The starting design is a nanobody (VHH) modelled against a largely helical surface of an antibiotic biosynthesis monooxygenase from Novosphingobium.

Target sequence: MILVIGTFRIPPENLALALPLAERVVHATRAEDGCIAYSYAQDLLDPGLIHVSEKWRDRAALDAHFKTAHMQAWITERASLALHDRAIRVFESDEGVAV

Starting nanobody: QVQLVESGGGVVQPGRSLRLSCAASGSVSRLLGMGWYRQAPGKQRELVASIIAKDGKTNYADSVKGRFTISRDNSKNTMYLQMNSLKPEDTAVYYCYAVYLERTRGGLWDGYEYWGQGTQVTVSS

The predicted pose of the binder on its target:
């Protein structure tokens, strides 16, 4: 199982334009084969800071994700709206233990 | 290393047209999208137009819809901005950008952004 965890920043002036596009890519990604979980969330104390949490079945599923039309469109849209300071890490993990 | 070269800027009267070009040196097969930003004196940079390489979907700022057209020559990594009915408010430095799909040091795919140095457009009587 692959975990993808990190953050990126949306300029405040671009939030209204960026959030609907981010919602669209989240919806499309959740329908992909091998996508277990996919979420973008605004930070409670910093509305321009977006937290990324993803779970993928395996590395092949994650690689296929980057070749989808919706992800390639999102990557271009991120540049158009000056999304920045992406700090993303990928981890190999088990499912963990429920608390 | 991807390089972007803008051309076509200049000084024109209101109501006239200009065509901007942007040539990108990267591989056509890895290009995800291209677009134009502009920065007017005393203002922040703003999106003008963008085009997605795979399906040709375009996006425009409201201030230029119906007047500006972005297009792309698939064979040459070249993008154009046709700027019709120019207004003094369109006076700015216009920057092209391109996003390429690249393999990171961690072995993942991601988008890498490249920017031109800008070309001046001045609309004045």
């Amino acid at each position: 199982m692959i975990l993808v965890i990190g953050t990126f920043r949306i300029p405040p002036e671009n939030l209204a334009l960026a959030l609907p596009l981010a919602e669209r890519v989240v919806h499309a990604t959740r329908a992909e084969d091998g996508c277990i979980a996919y979420s973008y969330a605004q930070d409670l104390l910093d509305p321009g800071l977006i937290h990324v949490s993803e779970k993928w079945r395996d590395r092949a599923a994650l690689d296929a994700h980057f070749k989808t039309a919706h992800m390639q469109a999102w990557i271009t849209e991120r540049a158009s709206l000056a999304l920045h300071d992406r700090a993303i890490r990928v981890f190999e993990s088990d499912e963990g233990v429920a608390v | 290393q991807v390089q972007l070269v803008e051309s076509g800027g200049g000084v024109v009267q209101p109501g006239r047209s200009l065509r901007l070009s942007c040539a990108a040196s990267g591989s056509v097969s890895r290009l995800l999208g291209m677009g134009w930003y502009r920065q007017a004196p005393g203002k922040q940079r703003e999106l003008v137009a963008s085009i997605i390489a795979k399906d040709g979907k375009t996006n425009y700022a409201d201030s230029v819809k119906g007047r500006f057209t972005i297009s792309r020559d698939n064979s040459k990594n070249t993008m154009y901005l046709q700027m019709n009915s120019l207004k003094p408010e369109d006076t700015a430095v216009y920057y092209c950008y391109a996003v390429y799909l690249e393999r990171t040091r961690g072995g993942l795919w991601d988008g890498y952004e490249y920017w031109g140095q800008g070309t001046q457009v001045t609309v004045s009587s």

All structures here are computed, so every effect on binding is a prediction, not a measurement. Numbering runs sequentially along each chain rather than by an antibody scheme.

In CDR1, L32 rests on target Q72 and I75, while framework Y37 and L47 meet target S80. In CDR3, Y97 hydrogen-bonds to target S80, L108 lies against target R59 and V90, W109 covers target F66, and D110 forms salt bridges with target R78 and R86.

## Mutant 1: Y97G+L101V

Binder Y97 hydrogen-bonds to target S80, and L101, also in CDR3, grazes target F66 and Q72. The mutant comes out far behind the start in the prediction. It has no reliable pose, possibly because glycine removes both ring and hydroxyl, though either edit could be responsible.

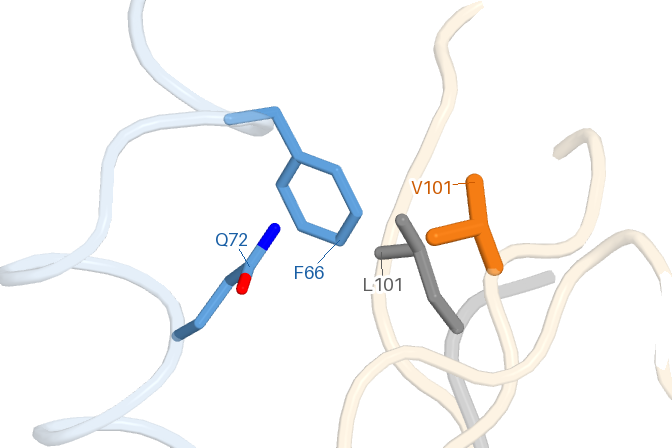
L101V, with the old side chain gray, the new one orange, and target F66 and Q72 blue. Dashes in these pictures mark polar contacts in a single prediction; the text counts only contacts that most of the models share.

## Mutant 2: L32F+L108V

Binder L32 contacts target Q72, I75 and T76, while L108 touches target R59 and V90. A much weaker binder is expected. No dependable pose emerges; phenylalanine may crowd the helix, or valine may reach too little of the target.

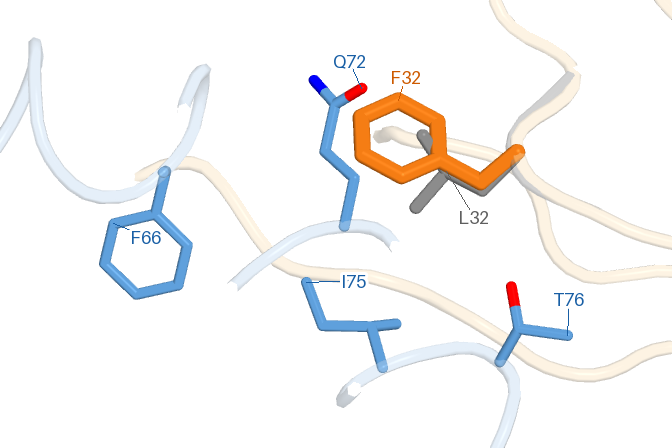
L32F laid onto the earlier pose, beside target F66, Q72, I75 and T76.

## Mutant 3: D110S+G111Q

In CDR3, D110 pairs with target R78 and R86, and G111 brushes target I75 and R78. The prediction puts this mutant far behind. Its placement is uncertain, with lost charge pairing and added bulk both possible causes.

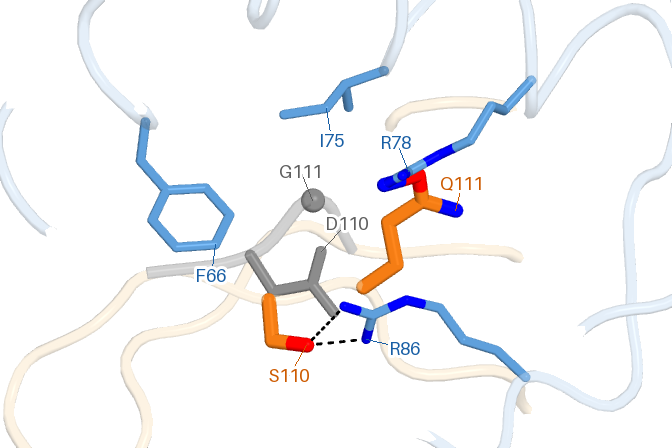
D110S+G111Q near target F66, I75, R78 and R86.

## Mutant 4: E113D

E113 in CDR3 leans on target A79. The mutant is expected to be a weaker binder, so the start remains the running best. The pose is unresolved; since the charge is kept, shorter reach may be the cost.

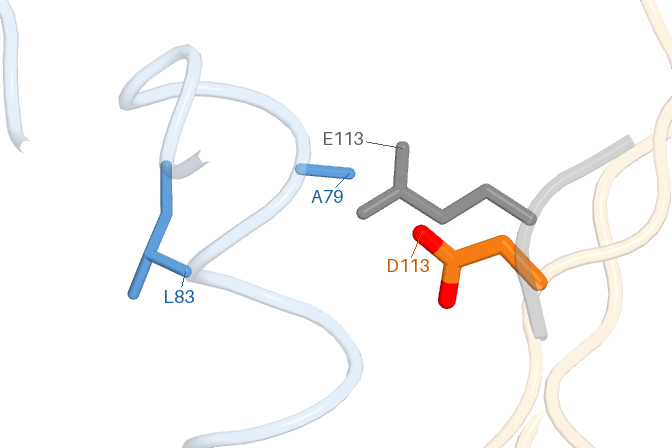
E113D near target A79 and L83.

## Mutant 5: G107S

G107 in CDR3 only skims target R59. Serine comes out ahead in the prediction and is carried forward. Its own contact stays marginal, but binder Y37 trades its hydrogen bond to the target backbone at S80 for bonds at T76 and E77. Binder L47 moves onto target E77, and binder E113 leaves target A79. Serine may restrict the loop and so alter how the nanobody sits.

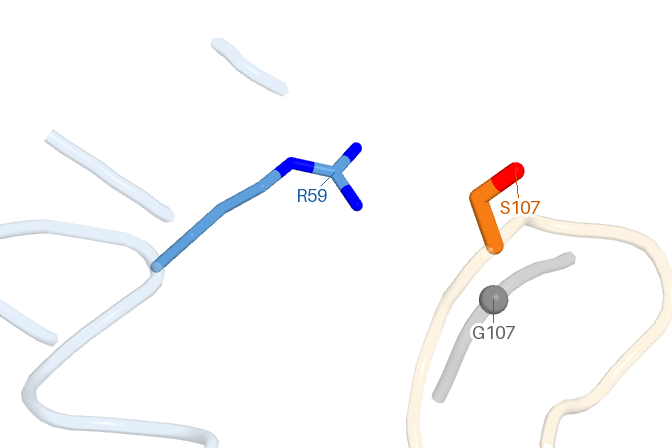
G107S beside target R59.

## Mutant 6: L101F

Binder L101 now rests against target F66 and K67. The mutant is expected to be a stronger binder and becomes the running best. F101 has no consistent target contact, so the benefit may be indirect: binder D55 gains packing with target A69 and binder W109 with target F66, while binder L108 leaves target V90.

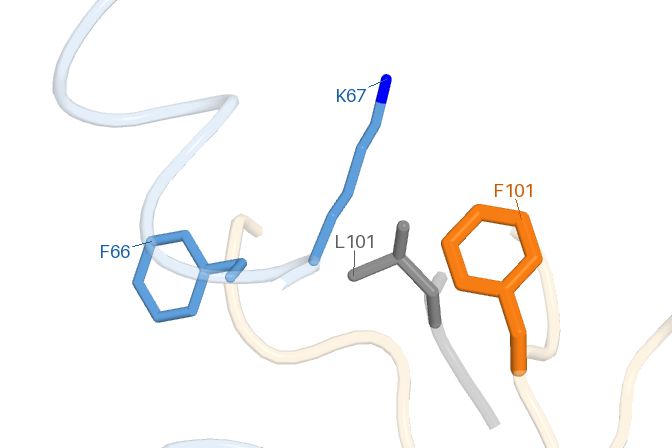
L101F with target F66 and K67.

## Mutant 7: F101Y+T104N

Neither F101 nor T104 in CDR3 touches the target consistently. The pair comes out ahead in the prediction, and both edits are kept. The new residues also lack steady contacts, leaving the gain largely unexplained. In CDR2, the A53 backbone gains a hydrogen bond to target Q72, while I52 and D55 lose packing against target T76 and A69, respectively.

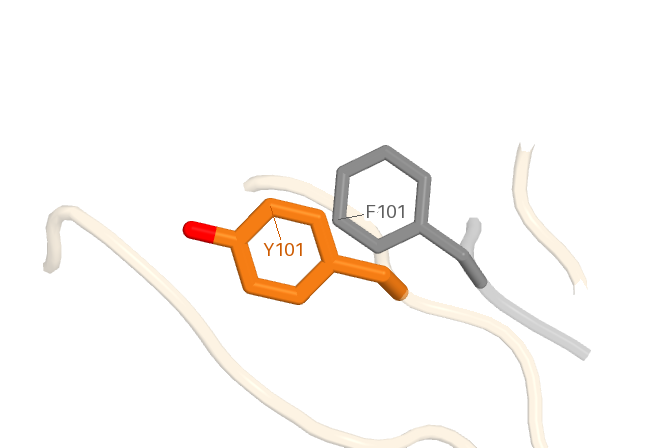
F101Y, with no target residue close enough to draw.

## Mutant 8: L108T

Binder L108 lies against target R59. With threonine, the design falls behind the running best in the prediction. T108 merely grazes target F66, and binder A53 loses its bond to target Q72. A short polar side chain probably cannot replace leucine's nonpolar reach.

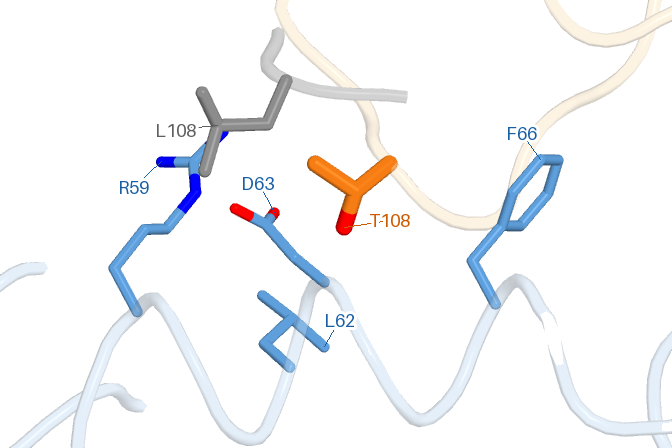
L108T, with the old binder laid onto the new pose, near target R59, L62, D63 and F66.

## Mutant 9: K54I+Y97Q

K54 in CDR2 touches target A69 and bonds through its backbone to target Q72. Binder Y97 covers target T76 and A79 and hydrogen-bonds to the target I75 backbone. This mutant is expected to be a far weaker binder. I54 preserves the lysine's contacts, whereas Q97 bonds to the target T76 backbone without the ring's packing. That loss is a plausible cause, though not an isolated one.

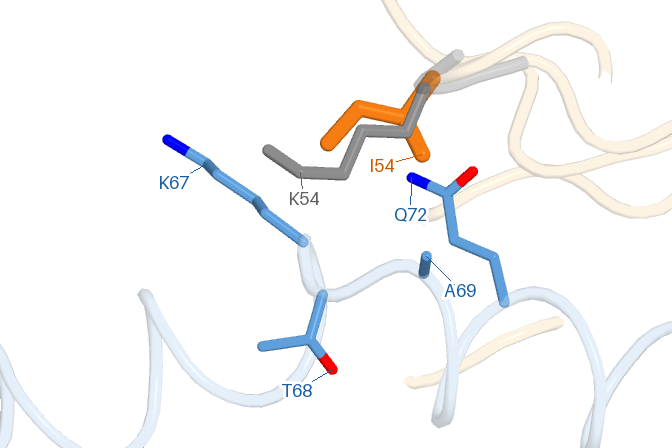
K54I beside target K67, T68, A69 and Q72.

## Mutant 10: D55Y+L108A

D55 in CDR2 lightly touches target A69, and binder L108 rests on target R59. The pair lands far behind in the prediction, with no trustworthy pose. Trimming the leucine may cost packing, as with L108T, but the bulky tyrosine could also contribute.

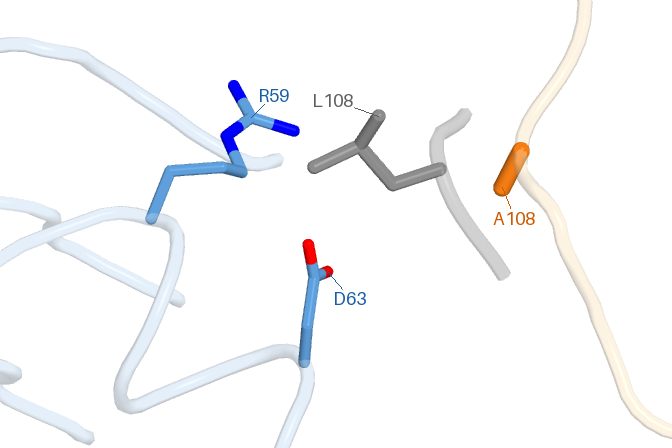
L108A laid onto the earlier pose, near target R59 and D63.

## Mutant 11: G33S+N59G

G33 in CDR1 brushes target T76, while N59 in CDR2 packs against and hydrogen-bonds to target E77. Predicted binding is much weaker, and the pose is undetermined. Glycine removes an amide suited to the target's carboxylate, and serine may crowd the helix.

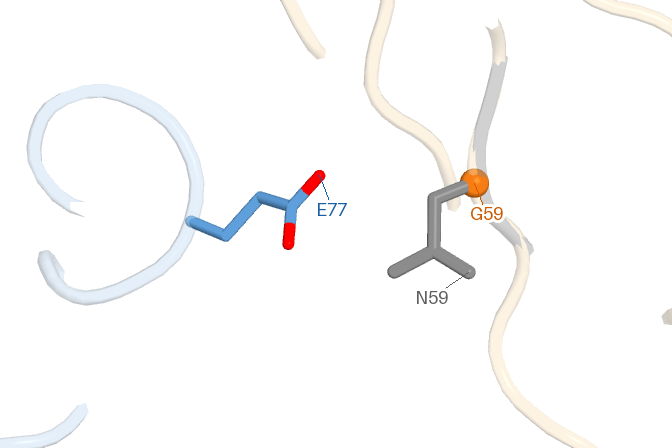
N59G laid onto the earlier pose, beside target E77.

## Mutant 12: A53I+S107G

The backbone of binder A53 bonds to target Q72; binder S107 has no steady partner. In the prediction, the mutant comes out far behind. It finds no convincing placement, perhaps because it both undoes a favorable edit and adds a branched side chain near the helix.

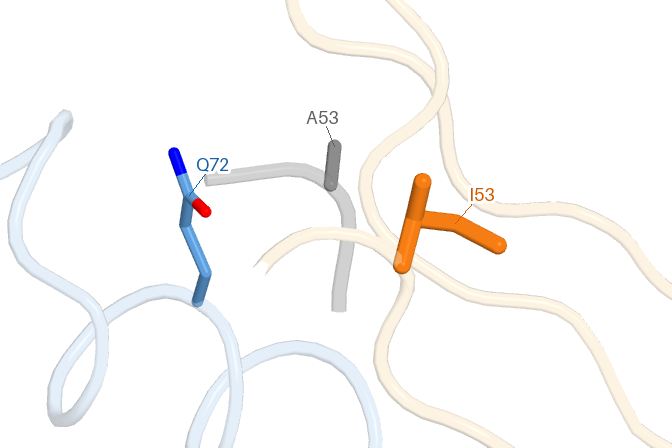
A53I beside target Q72.

## Mutant 13: G33A

Binder G33, in faint contact with target T76, now changes alone. A much weaker binder is expected, and no reliable pose results. One methyl group is enough, suggesting that the site needs glycine's small size or backbone freedom. The same constraint could explain G33S+N59G.

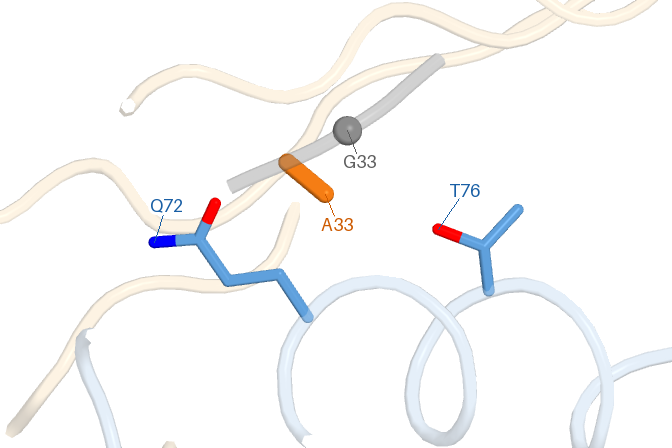
G33A near target Q72 and T76.

## Mutant 14: Y97K

Binder Y97 lies across target T76 and A79 and bonds to the target I75 backbone. Lysine leaves the design far behind in the prediction, without a settled pose. A flexible, charged chain seems a poor substitute for the ring, consistent with the mutants carrying glycine or glutamine here.

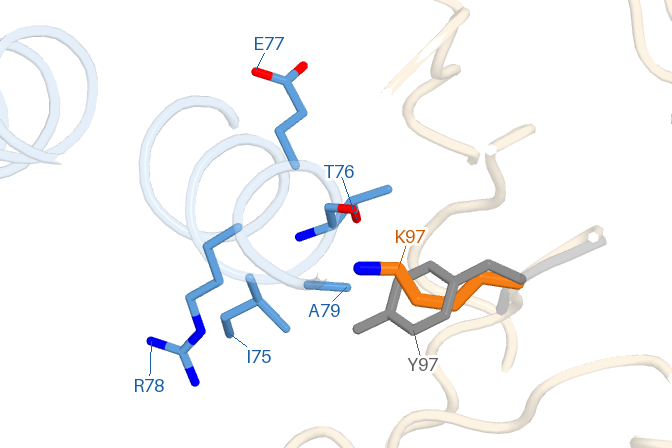
Y97K laid onto the earlier pose, along target I75 through A79.

## Mutant 15: A53V

Binder A53 hydrogen-bonds through its backbone to target Q72. The valine mutant is expected to bind far more weakly. The pose shifts, V53 has no steady contact, and binder Y37 and S50 lose interactions with target E77. Together with the mutant carrying A53I, this suggests little room for branching.

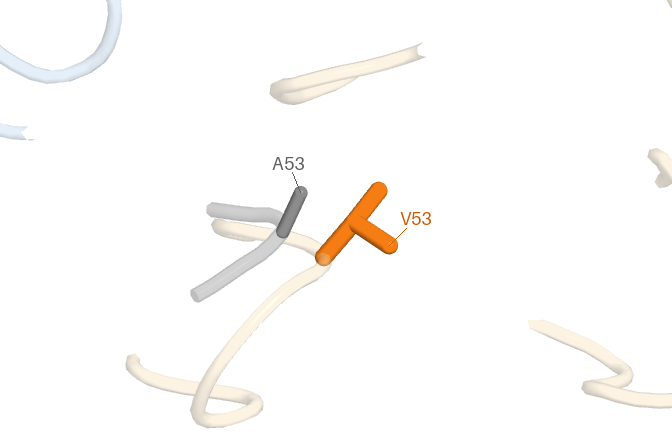
A53V, with the old binder laid onto the new pose and no target residue close enough to draw.

## Mutant 16: L32I+D110N

Binder L32 touches target Q72, and binder D110 forms a salt bridge with target R86. The pair comes out ahead in the prediction and becomes the running best. I32 reaches both target Q72 and I75, while N110 hydrogen-bonds to target R78. Binder I52 and V99 gain packing against target T76, and binder Y101 bonds to the target F66 backbone, although binder A53 and Y97 lose hydrogen bonds. A closer fit along the helix may outweigh the lost salt bridge, but neither edit can be credited alone.

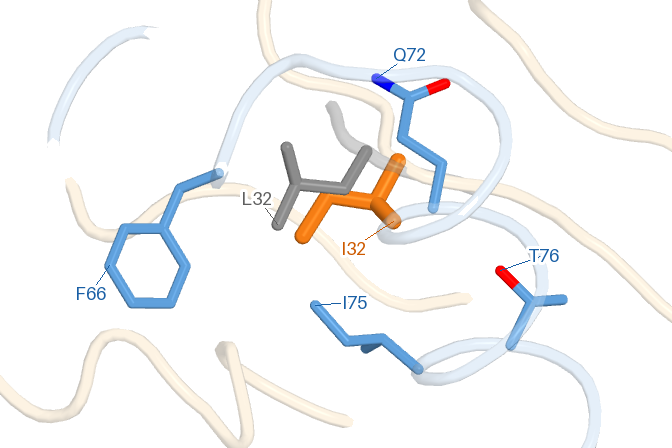
L32I among target F66, Q72, I75 and T76.

## Mutant 17: S50T+Y101F

S50 in CDR2 hydrogen-bonds to target E77, and binder Y101 to target Q72 and the target F66 backbone. A weaker binder is expected. T50 keeps its bond and adds contact with target T76, whereas F101 only grazes the tyrosine's partners. The missing hydroxyl is the likelier cause, though the edits are not separated.

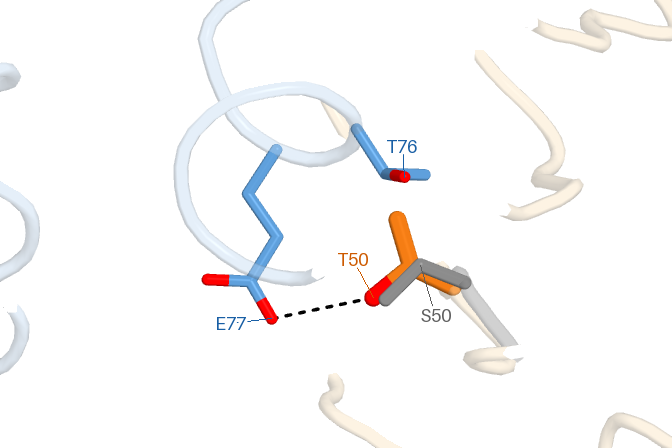
S50T beside target T76 and E77.

## Mutant 18: N110W

Binder N110 hydrogen-bonds to target R78. Tryptophan comes out about level in the prediction and is not adopted. W110 lies against target V4, L62, F66 and V90, while binder I32 and V99 lose packing with target I75 and T76, respectively. The new nonpolar contact may simply offset losses elsewhere.

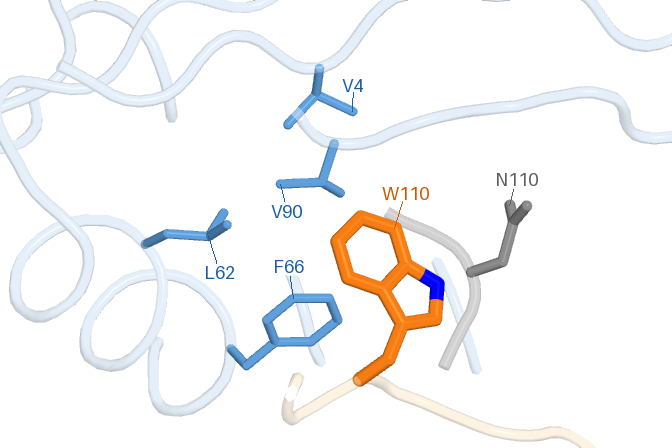
N110W, with the old binder laid onto the new pose, against target V4, L62, F66 and V90.

## The final design and what the target favors

The overall best is mutant 16, which carries L32I+L101Y+T104N+G107S+D110N relative to the start. It is expected to be a far stronger binder than the start, and its interface is modelled with confidence.

Final sequence: QVQLVESGGGVVQPGRSLRLSCAASGSVSRLIGMGWYRQAPGKQRELVASIIAKDGKTNYADSVKGRFTISRDNSKNTMYLQMNSLKPEDTAVYYCYAVYYERNRGSLWNGYEYWGQGTQVTVSS

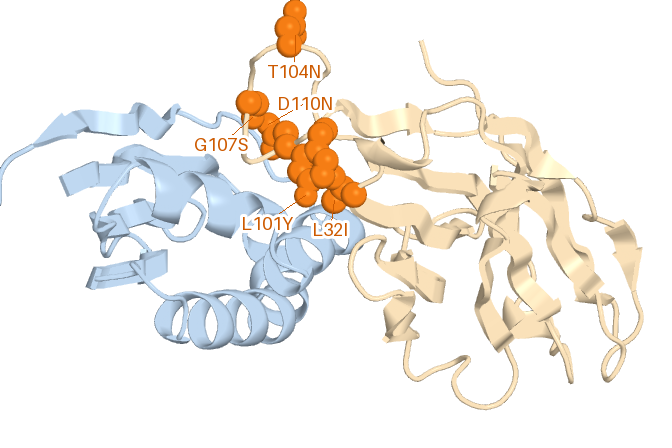
The final complex, with the target pale blue, the binder pale orange and side chains that differ from the start as orange spheres.

The predictions favor a close fit along the target from A69 to S80. On the binder, that means an aliphatic residue at position 32 against target Q72 and I75, tyrosine at 97 over target T76 and A79, and nonpolar I52 and V99 around target T76. Polar groups complete the fit: binder S50 and N59 hydrogen-bond to target E77, and binder Y37 and Y101 to the target backbone. Binder L108 and W109 supply large nonpolar side chains against target F66. Several of these roles, including those of Y37 and W109, rest on modelled contacts alone.

Binder position 110 need not be acidic, since asparagine and tryptophan fare alike, and serine is preferred to glycine at 107 despite little direct contact. The predictions argue against enlarging binder G33, adding branched bulk at A53, replacing the Y97 ring with a nonaromatic side chain, or shortening L108.